# Designing a minibinder against a strand of arsenate reductase

A proline sits just ahead of a β-strand in Helicobacter arsenate reductase, leading into a run of alternating phenylalanines and isoleucines. This stretch is the site for a 65-residue minibinder.

Target sequence: MTISLYGIKTCGSVKKAITLLQKHSIPFIFIDLKTHTPSKEQLALWIEQKGIEIVLNTKGTTYKTLKKDGKITDTILNATLQMQINTLFDTPMLLKRPIITSDENLIIGYDESAILRLIHIFQQRKL

Starting binder: QSEDDYPYFRIKFKNNGGYQEVYYPRLPNYSEEDFEEFIRKARRRFPDAEEAGYDFEELRRRLRR

Computed backbone of the complex, before any changes:
């Protein structure tokens, strides 16, 4: 089982998730969203599994700036899947962070109980 | 200087204009075989990536026990 964490190192929620994984001695791959864009296929899977309301960060500076500049509107929440994928692909900084993946596990945003459950699964398989 | 106190090895894989980082614990209970398997999986996900950190060979030496 290989754990991957997508995020931005300066993000507080990402730092908390990294710290929690480190506290429990979990090996993981960090994927920097500033230099790596998830594929459209991967974005589709995340939106289908969690919904756009979970995947899209509407409360962050990027969304607010794009909305102020007229480049995005709240109608994106009810747009087609393809339009939602394209929006996130063009601007990965709109993704809610962290995104933590392993095999069939997906956690979006800092959810301490979900992360602890994933850590437990890892520790059972490793031991 | 204080990198030896950090609880993880940080190994970078450089690819087309970006980096992915591997965080692997410095604990003695993680074997070299466990590390090599983890690295093989990371390389399969980023087949064009090159190693770009200096921790990689040091990590192998410490985990060889």
């Amino acid at each position: 089982m290989t754990i991957s964490l997508y995020g931005i190192k300066t993000c507080g929620s990402v730092k908390k998730a990294i710290t929690l994984l480190q506290k429990h001695s979990i090996p993981f791959i960090f994927i920097d969203l500033k230099t790596h864009t998830p594929s459209k296929e991967q974005l589709a899977l995340w939106i289908e599994q969690k919904g756009i309301e979970i995947v899209l960060n509407t409360k962050g500076t990027t969304y607010k700036t794009l909305k102020k500049d007229g480049k995005i509107t709240d109608t994106i929440l009810n747009a087609t899947l393809q339009m939602q994928i394209n929006t996130l692909f063009d601007t990965p900084m709109l993704l809610k962070r962290p995104i933590i993946t392993s095999d069939e596990n997906l956690i979006i945003g800092y959810d301490e109980s979900a992360i602890l459950r994933l850590i437990h699964i890892f520790q059972q398989r490793k031991l | 200087q204080s990198e030896d106190d950090y609880p993880y090895f940080r190994i970078k894989f450089k690819n087309n204009g970006g980096y992915q980082e591997v965080y692997y614990p410095r604990l003695p209970n993680y074997s070299e075989e466990d590390f090599e398997e983890f690295i093989r999986k990371a390389r399969r996900r980023f087949p064009d990536a090159e190693e770009a950190g200096y921790d990689f060979e040091e990590l192998r030496r410490r985990l060889r026990r």

Every structure and binding effect here comes from computation, not measurement. At the start, the binder's second strand pairs with the target's F28 and F30, while its first helix lies over I29. Each design is built on the best design so far and compared with it.

## The paired strands and the helix beside them

Y24L+R45Q+D48N appears to have lower predicted affinity than the starting design. In the starting binder, Y24 rests on the target's P27, R45 hydrogen-bonds to the target's S4, and D48 has no steady partner. The variant cannot be placed reliably on the target, so no single mutation can be blamed.

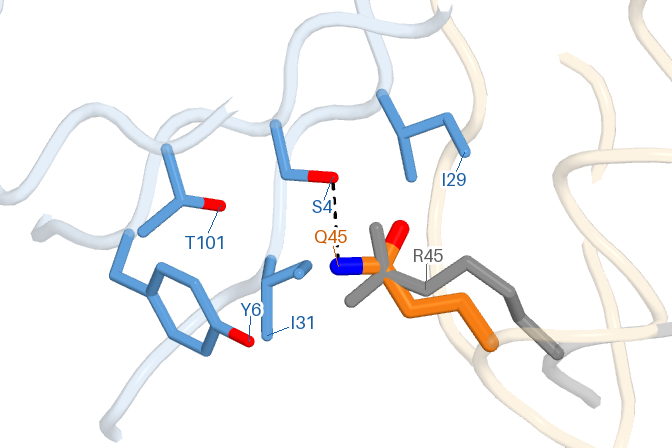
R45Q near the target's S4, Y6, I29 and I31, with the old side chain in gray, the new one in orange and target residues in blue. Here and below, any dashes link polar atoms that lie close in one sampled model; the text counts only contacts that most of the models share.

The prediction for Y19D+Y23A+D34E is weakened binding. The binder's Y19 only grazes the target, but its D34 forms a salt bridge with the target's K126, and its Y23 covers F28 and F30 while hydrogen-bonding to K9. Alanine can replace neither that ring nor its hydroxyl, a plausible cost, though the model offers no dependable pose to check.

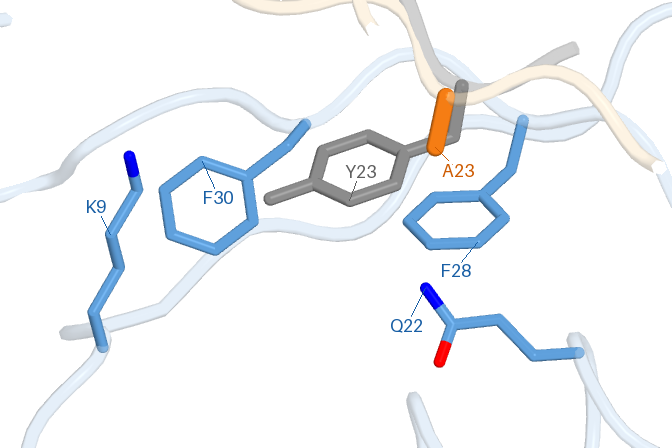
Y23A with the target's K9, Q22, F28 and F30.

Y8Q+F38L+R45H is predicted to harm binding. The binder's Y8 normally hydrogen-bonds to the target's backbone at L21 and I26, and its F38 lies against T2, P27, F28 and I29. Both rings go at once, along with the arginine that reaches the target's S4, and the binding mode becomes uncertain.

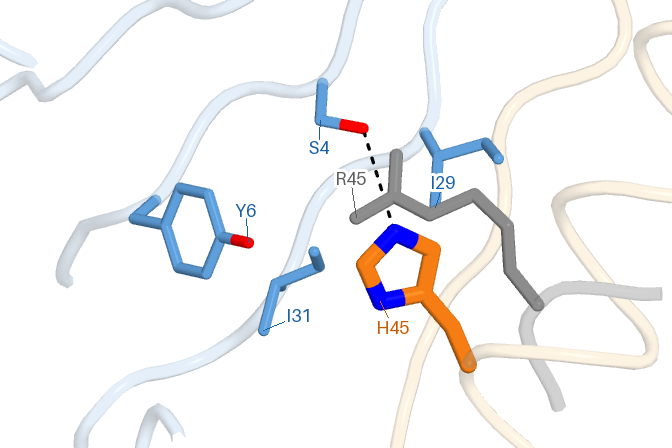
R45H with the target's S4, Y6, I29 and I31.

With F38N alone, computed affinity is compromised. No clear pose emerges, but small, polar asparagine is probably a poor substitute for a ring on the largely nonpolar patch around the target's P27 and I29.

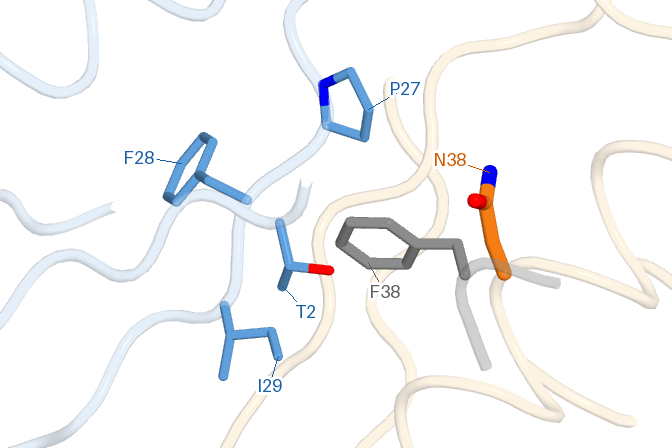
F38N with the target's T2, P27, F28 and I29.

## Around the target's proline

Bearing P25L, the binder is predicted to hold the target less strongly. Its proline nestles against the target's S25, I26 and P27, whereas the leucine variant has no convincing placement. Proline's compact shape and restrained backbone may matter more here than extra hydrophobic surface.

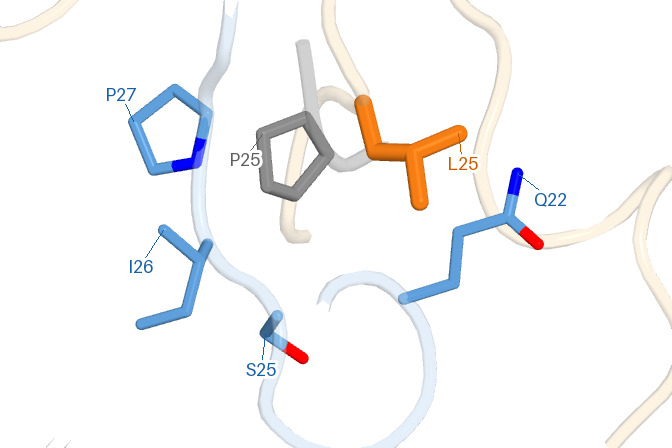
P25L, laid onto the earlier design's pose, with the target's Q22, S25, I26 and P27.

D34E is expected to lower affinity. The binder's aspartate pairs with the target's K126, and glutamate carries the same charge one carbon farther out. Even so, the pose becomes uncertain, and the contacts do not reveal why.

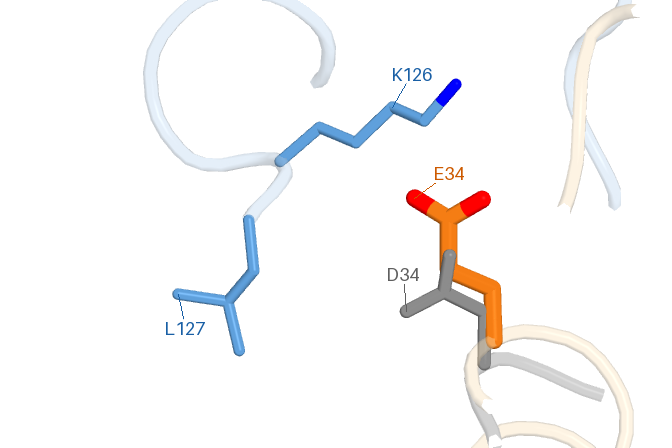
D34E with the target's K126 and L127.

Y24F seems to leave predicted affinity about the same. Phenylalanine sits on the target's P27 as tyrosine does, suggesting that the hydroxyl is dispensable. The binder's Y30 and D34 also lose touch with the target's K126, at no evident cost. The starting design remains the best design so far.

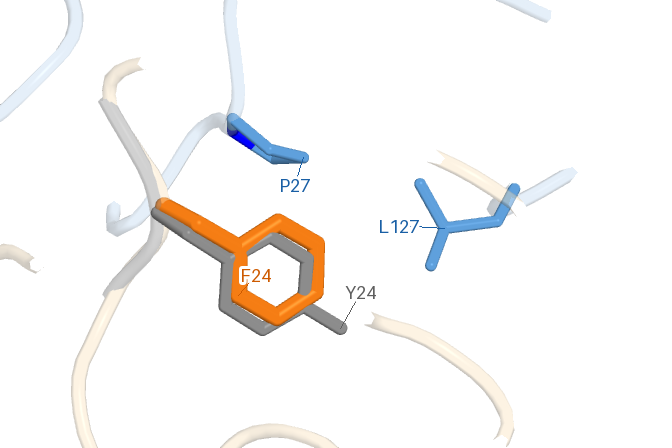
Y24F with the target's P27 and L127.

## Along the second strand and its flanks

The model calls G18S+Q20F an improvement in binding. The original glycine and glutamine only brush the target. Now the binder's S18 hydrogen-bonds to the backbone of the target's T35 and touches H36, while its F20 lies on I29 and I31. A new polar anchor and better cover for the isoleucines could each help, outweighing a few contacts lost around the binder's P25 and Y30. Both mutations are carried forward.

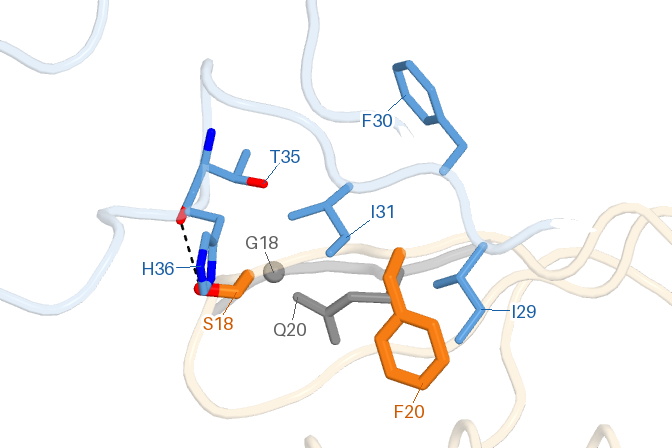
Q20F and G18S with the target's I29, F30, I31, T35 and H36.

F20W+E21Q+F38W is predicted to be very harmful to binding. It enlarges both binder rings that touch the target's I29 and removes the charge that pairs E21 with the target's K9. Crowding, the missing charge or both could be responsible, but there is no trustworthy pose to tell them apart.

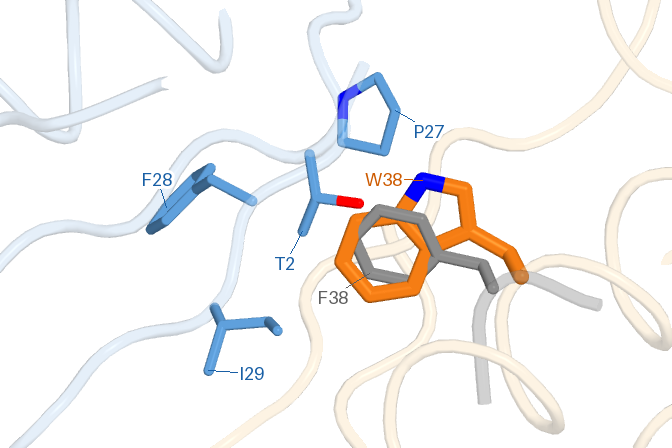
F38W with the target's T2, P27, F28 and I29.

For R45Q alone, computed affinity is essentially unaltered. The binder's arginine hydrogen-bonds to the target's S4 and Y6, while the shorter glutamine scarcely reaches them. Those bonds apparently add little in this setting. The best design so far keeps its arginine.

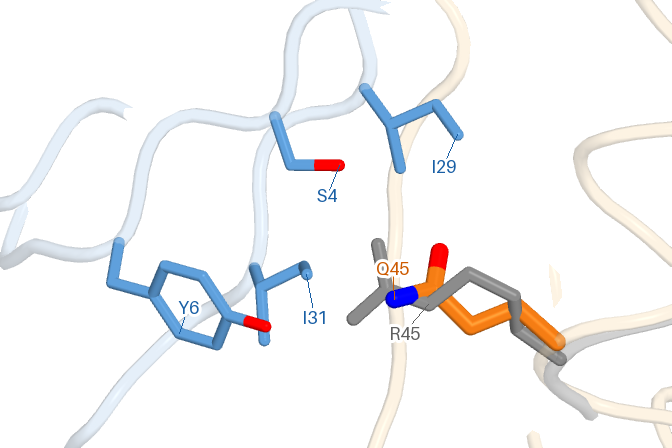
R45Q with the target's S4, Y6, I29 and I31.

## The target's K9 and the strand beside it

Carrying R10I+Y24K, the binder is predicted to bind far less strongly. R10I removes a positive charge close to the target's K9, which might ease repulsion, while Y24K swaps the ring on the target's P27 for a flexible, charged chain. Since phenylalanine is tolerated there, the lost ring is a suspect, but the mutations come together and the pose is unresolved.

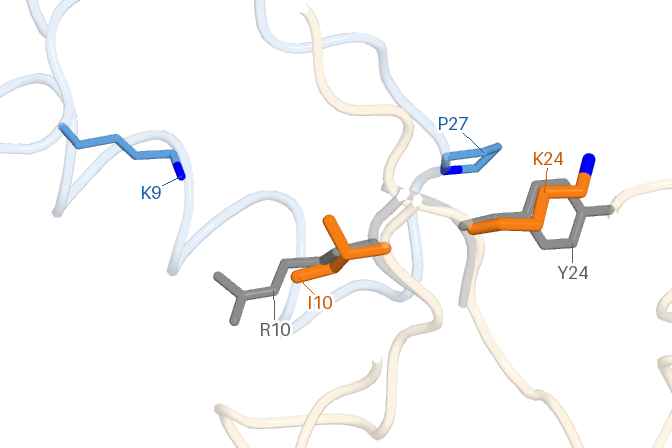
Y24K and R10I with the target's K9 and P27.

E21L is expected to reduce affinity. Leucine keeps both the backbone hydrogen bond and the packing with the target's F30, but cannot form the salt bridge to K9. Farther along the strand, the binder's S18 and Y19 lose hydrogen bonds to the target's T35 and D32.

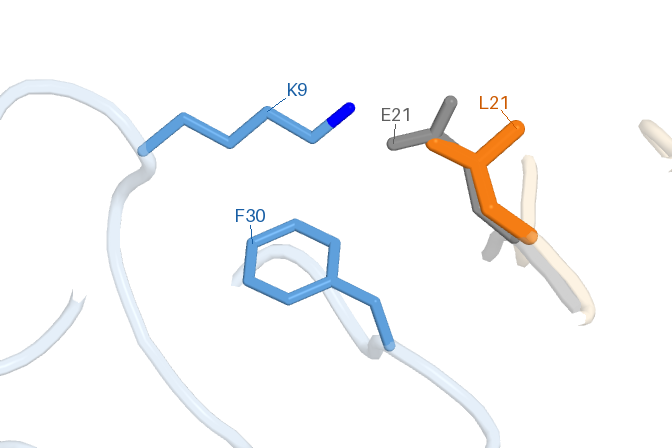
E21L with the target's K9 and F30.

E21M also appears to have lower predicted affinity than the best design so far. Methionine likewise holds on to the target's F30 and gives up the same salt bridge and strand-end bonds. New hydrogen bonds from the binder's Y6 and Y30 do not compensate. Together, these designs suggest that this position needs its negative charge.

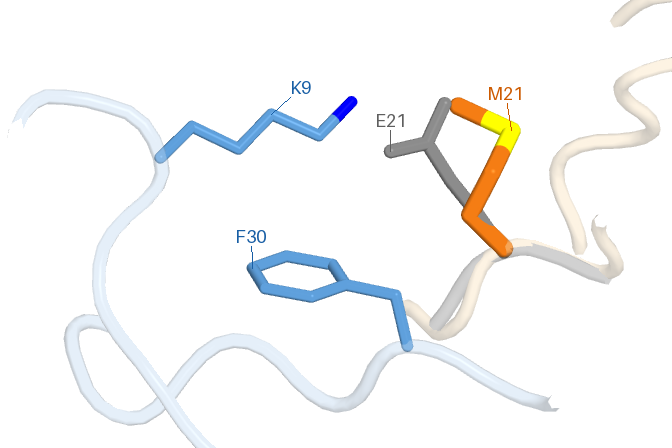
E21M with the target's K9 and F30.

## The helix face and the loops

For F38Y, the prediction is improved binding. The binder's ring stays on the target's P27, and although it loses packing against T2, F28 and I29, its new hydroxyl hydrogen-bonds to the backbone of F28. A phenylalanine-sized ring with a polar tip seems to suit this spot, where designs with leucine, asparagine or tryptophan do poorly. Y38 joins the best design so far.

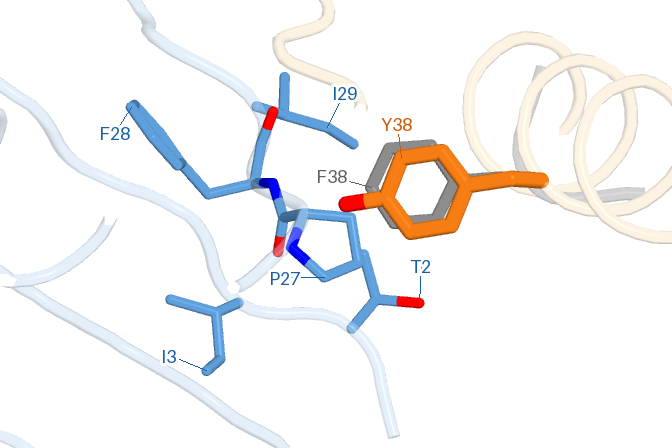
F38Y with the target's T2, I3, P27, F28 and I29.

Y6E+Y19N is predicted to do severe harm to binding. The binder's Y6 leans on the target's helix at Q22 and K23, but glutamate finds no lasting contact, even with that lysine nearby. N19 keeps the tyrosine's backbone-mediated bonds to the target's D32 and T35, and still touches T35. That makes Y6E the likelier cause.

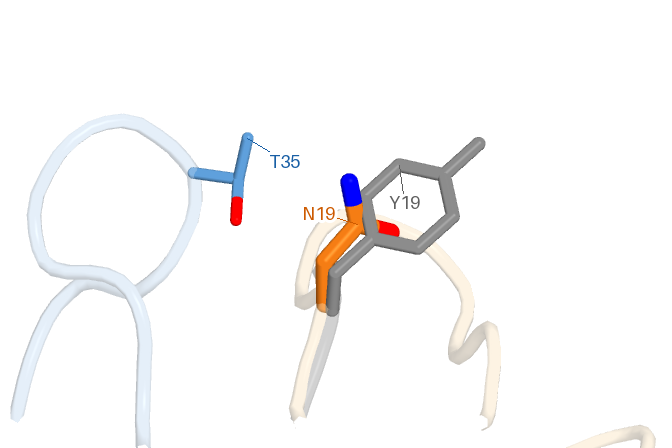
Y19N with the target's T35.

With Y19N+A42F+R45Q, computed affinity is improved. The binder's N19 again preserves the contacts with the target's D32 and T35. F42 puts a ring on the target's I29 where there was only a methyl group, and Q45 gives up the bond to S4. The binder's F20 leaves I29 and gains contact with H36, to which S18 now hydrogen-bonds. Fuller cover of I29 is a reasonable explanation, though A42F is never tested alone. All three mutations are kept.

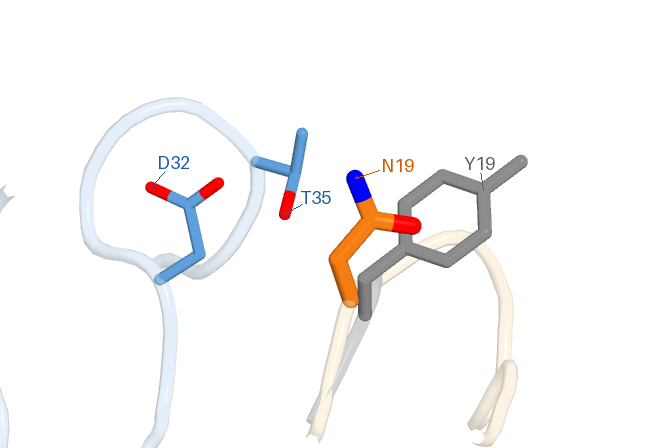
Y19N with the target's D32 and T35.

Bearing Y54D, the binder is predicted to bind more strongly. Neither tyrosine nor aspartate at this loop position makes steady contact with the target. Elsewhere, the binder's Q45 gains a hydrogen bond to the target's T2, while its Y23 and P25 lose some packing. These shifts do not clearly explain the gain, but the mutation is kept.

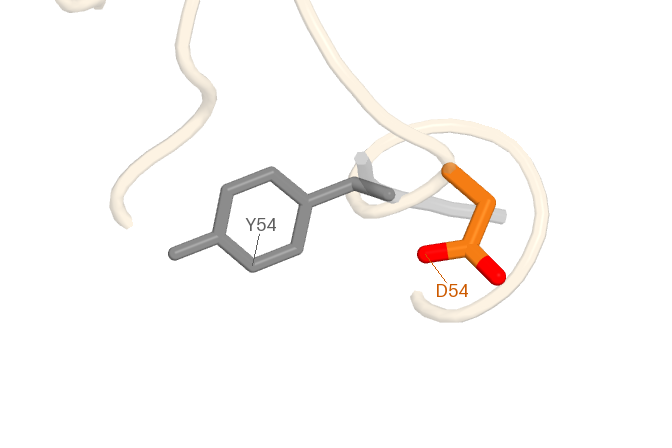
Y54D, with no target residue close enough to be drawn.

## What this target wants

The best design overall carries G18S+Y19N+Q20F+F38Y+A42F+R45Q+Y54D. Its modelled interface is confident, and its predicted binding is far better than that of the start.

Final binder: QSEDDYPYFRIKFKNNGSNFEVYYPRLPNYSEEDFEEYIRKFRRQFPDAEEAGDDFEELRRRLRR

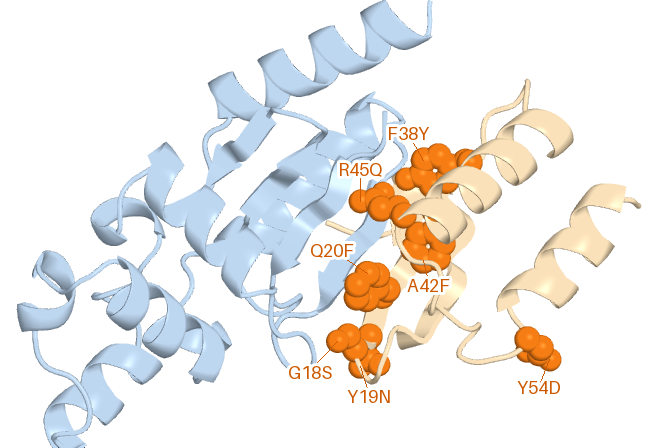
The final complex, with the target in pale blue, the binder in pale orange and side chains that differ from the start as orange spheres.

The predictions favor a binder strand paired with the target's backbone at F28, F30 and D32. On that strand, they favor glutamate at 21 for the target's K9, tyrosine at 23 over F28 and F30, and an aromatic ring at 24 with proline at 25 against P27. Serine at 18 and phenylalanine at 20, tested as a pair, extend the interface toward the target's T35 and H36.

On the binder's helix, they favor tyrosine at 38 by the target's P27, although its bond to F28 is absent from the final model, and probably phenylalanine at 42 over I29. Position 45 accepts arginine or glutamine. The binder's tyrosines at 6 and 8 look worth keeping beside the target's Q22, and aspartate is preferred to glutamate at 34 and to tyrosine at 54, for unclear reasons.

The predictions argue against a hydrophobic replacement for the binder's E21, leucine at 25 and a small polar residue at 38. On the weaker evidence of combined mutations, they also discourage tryptophan at 20 and 38, and charged residues in place of the rings at 6 and 24.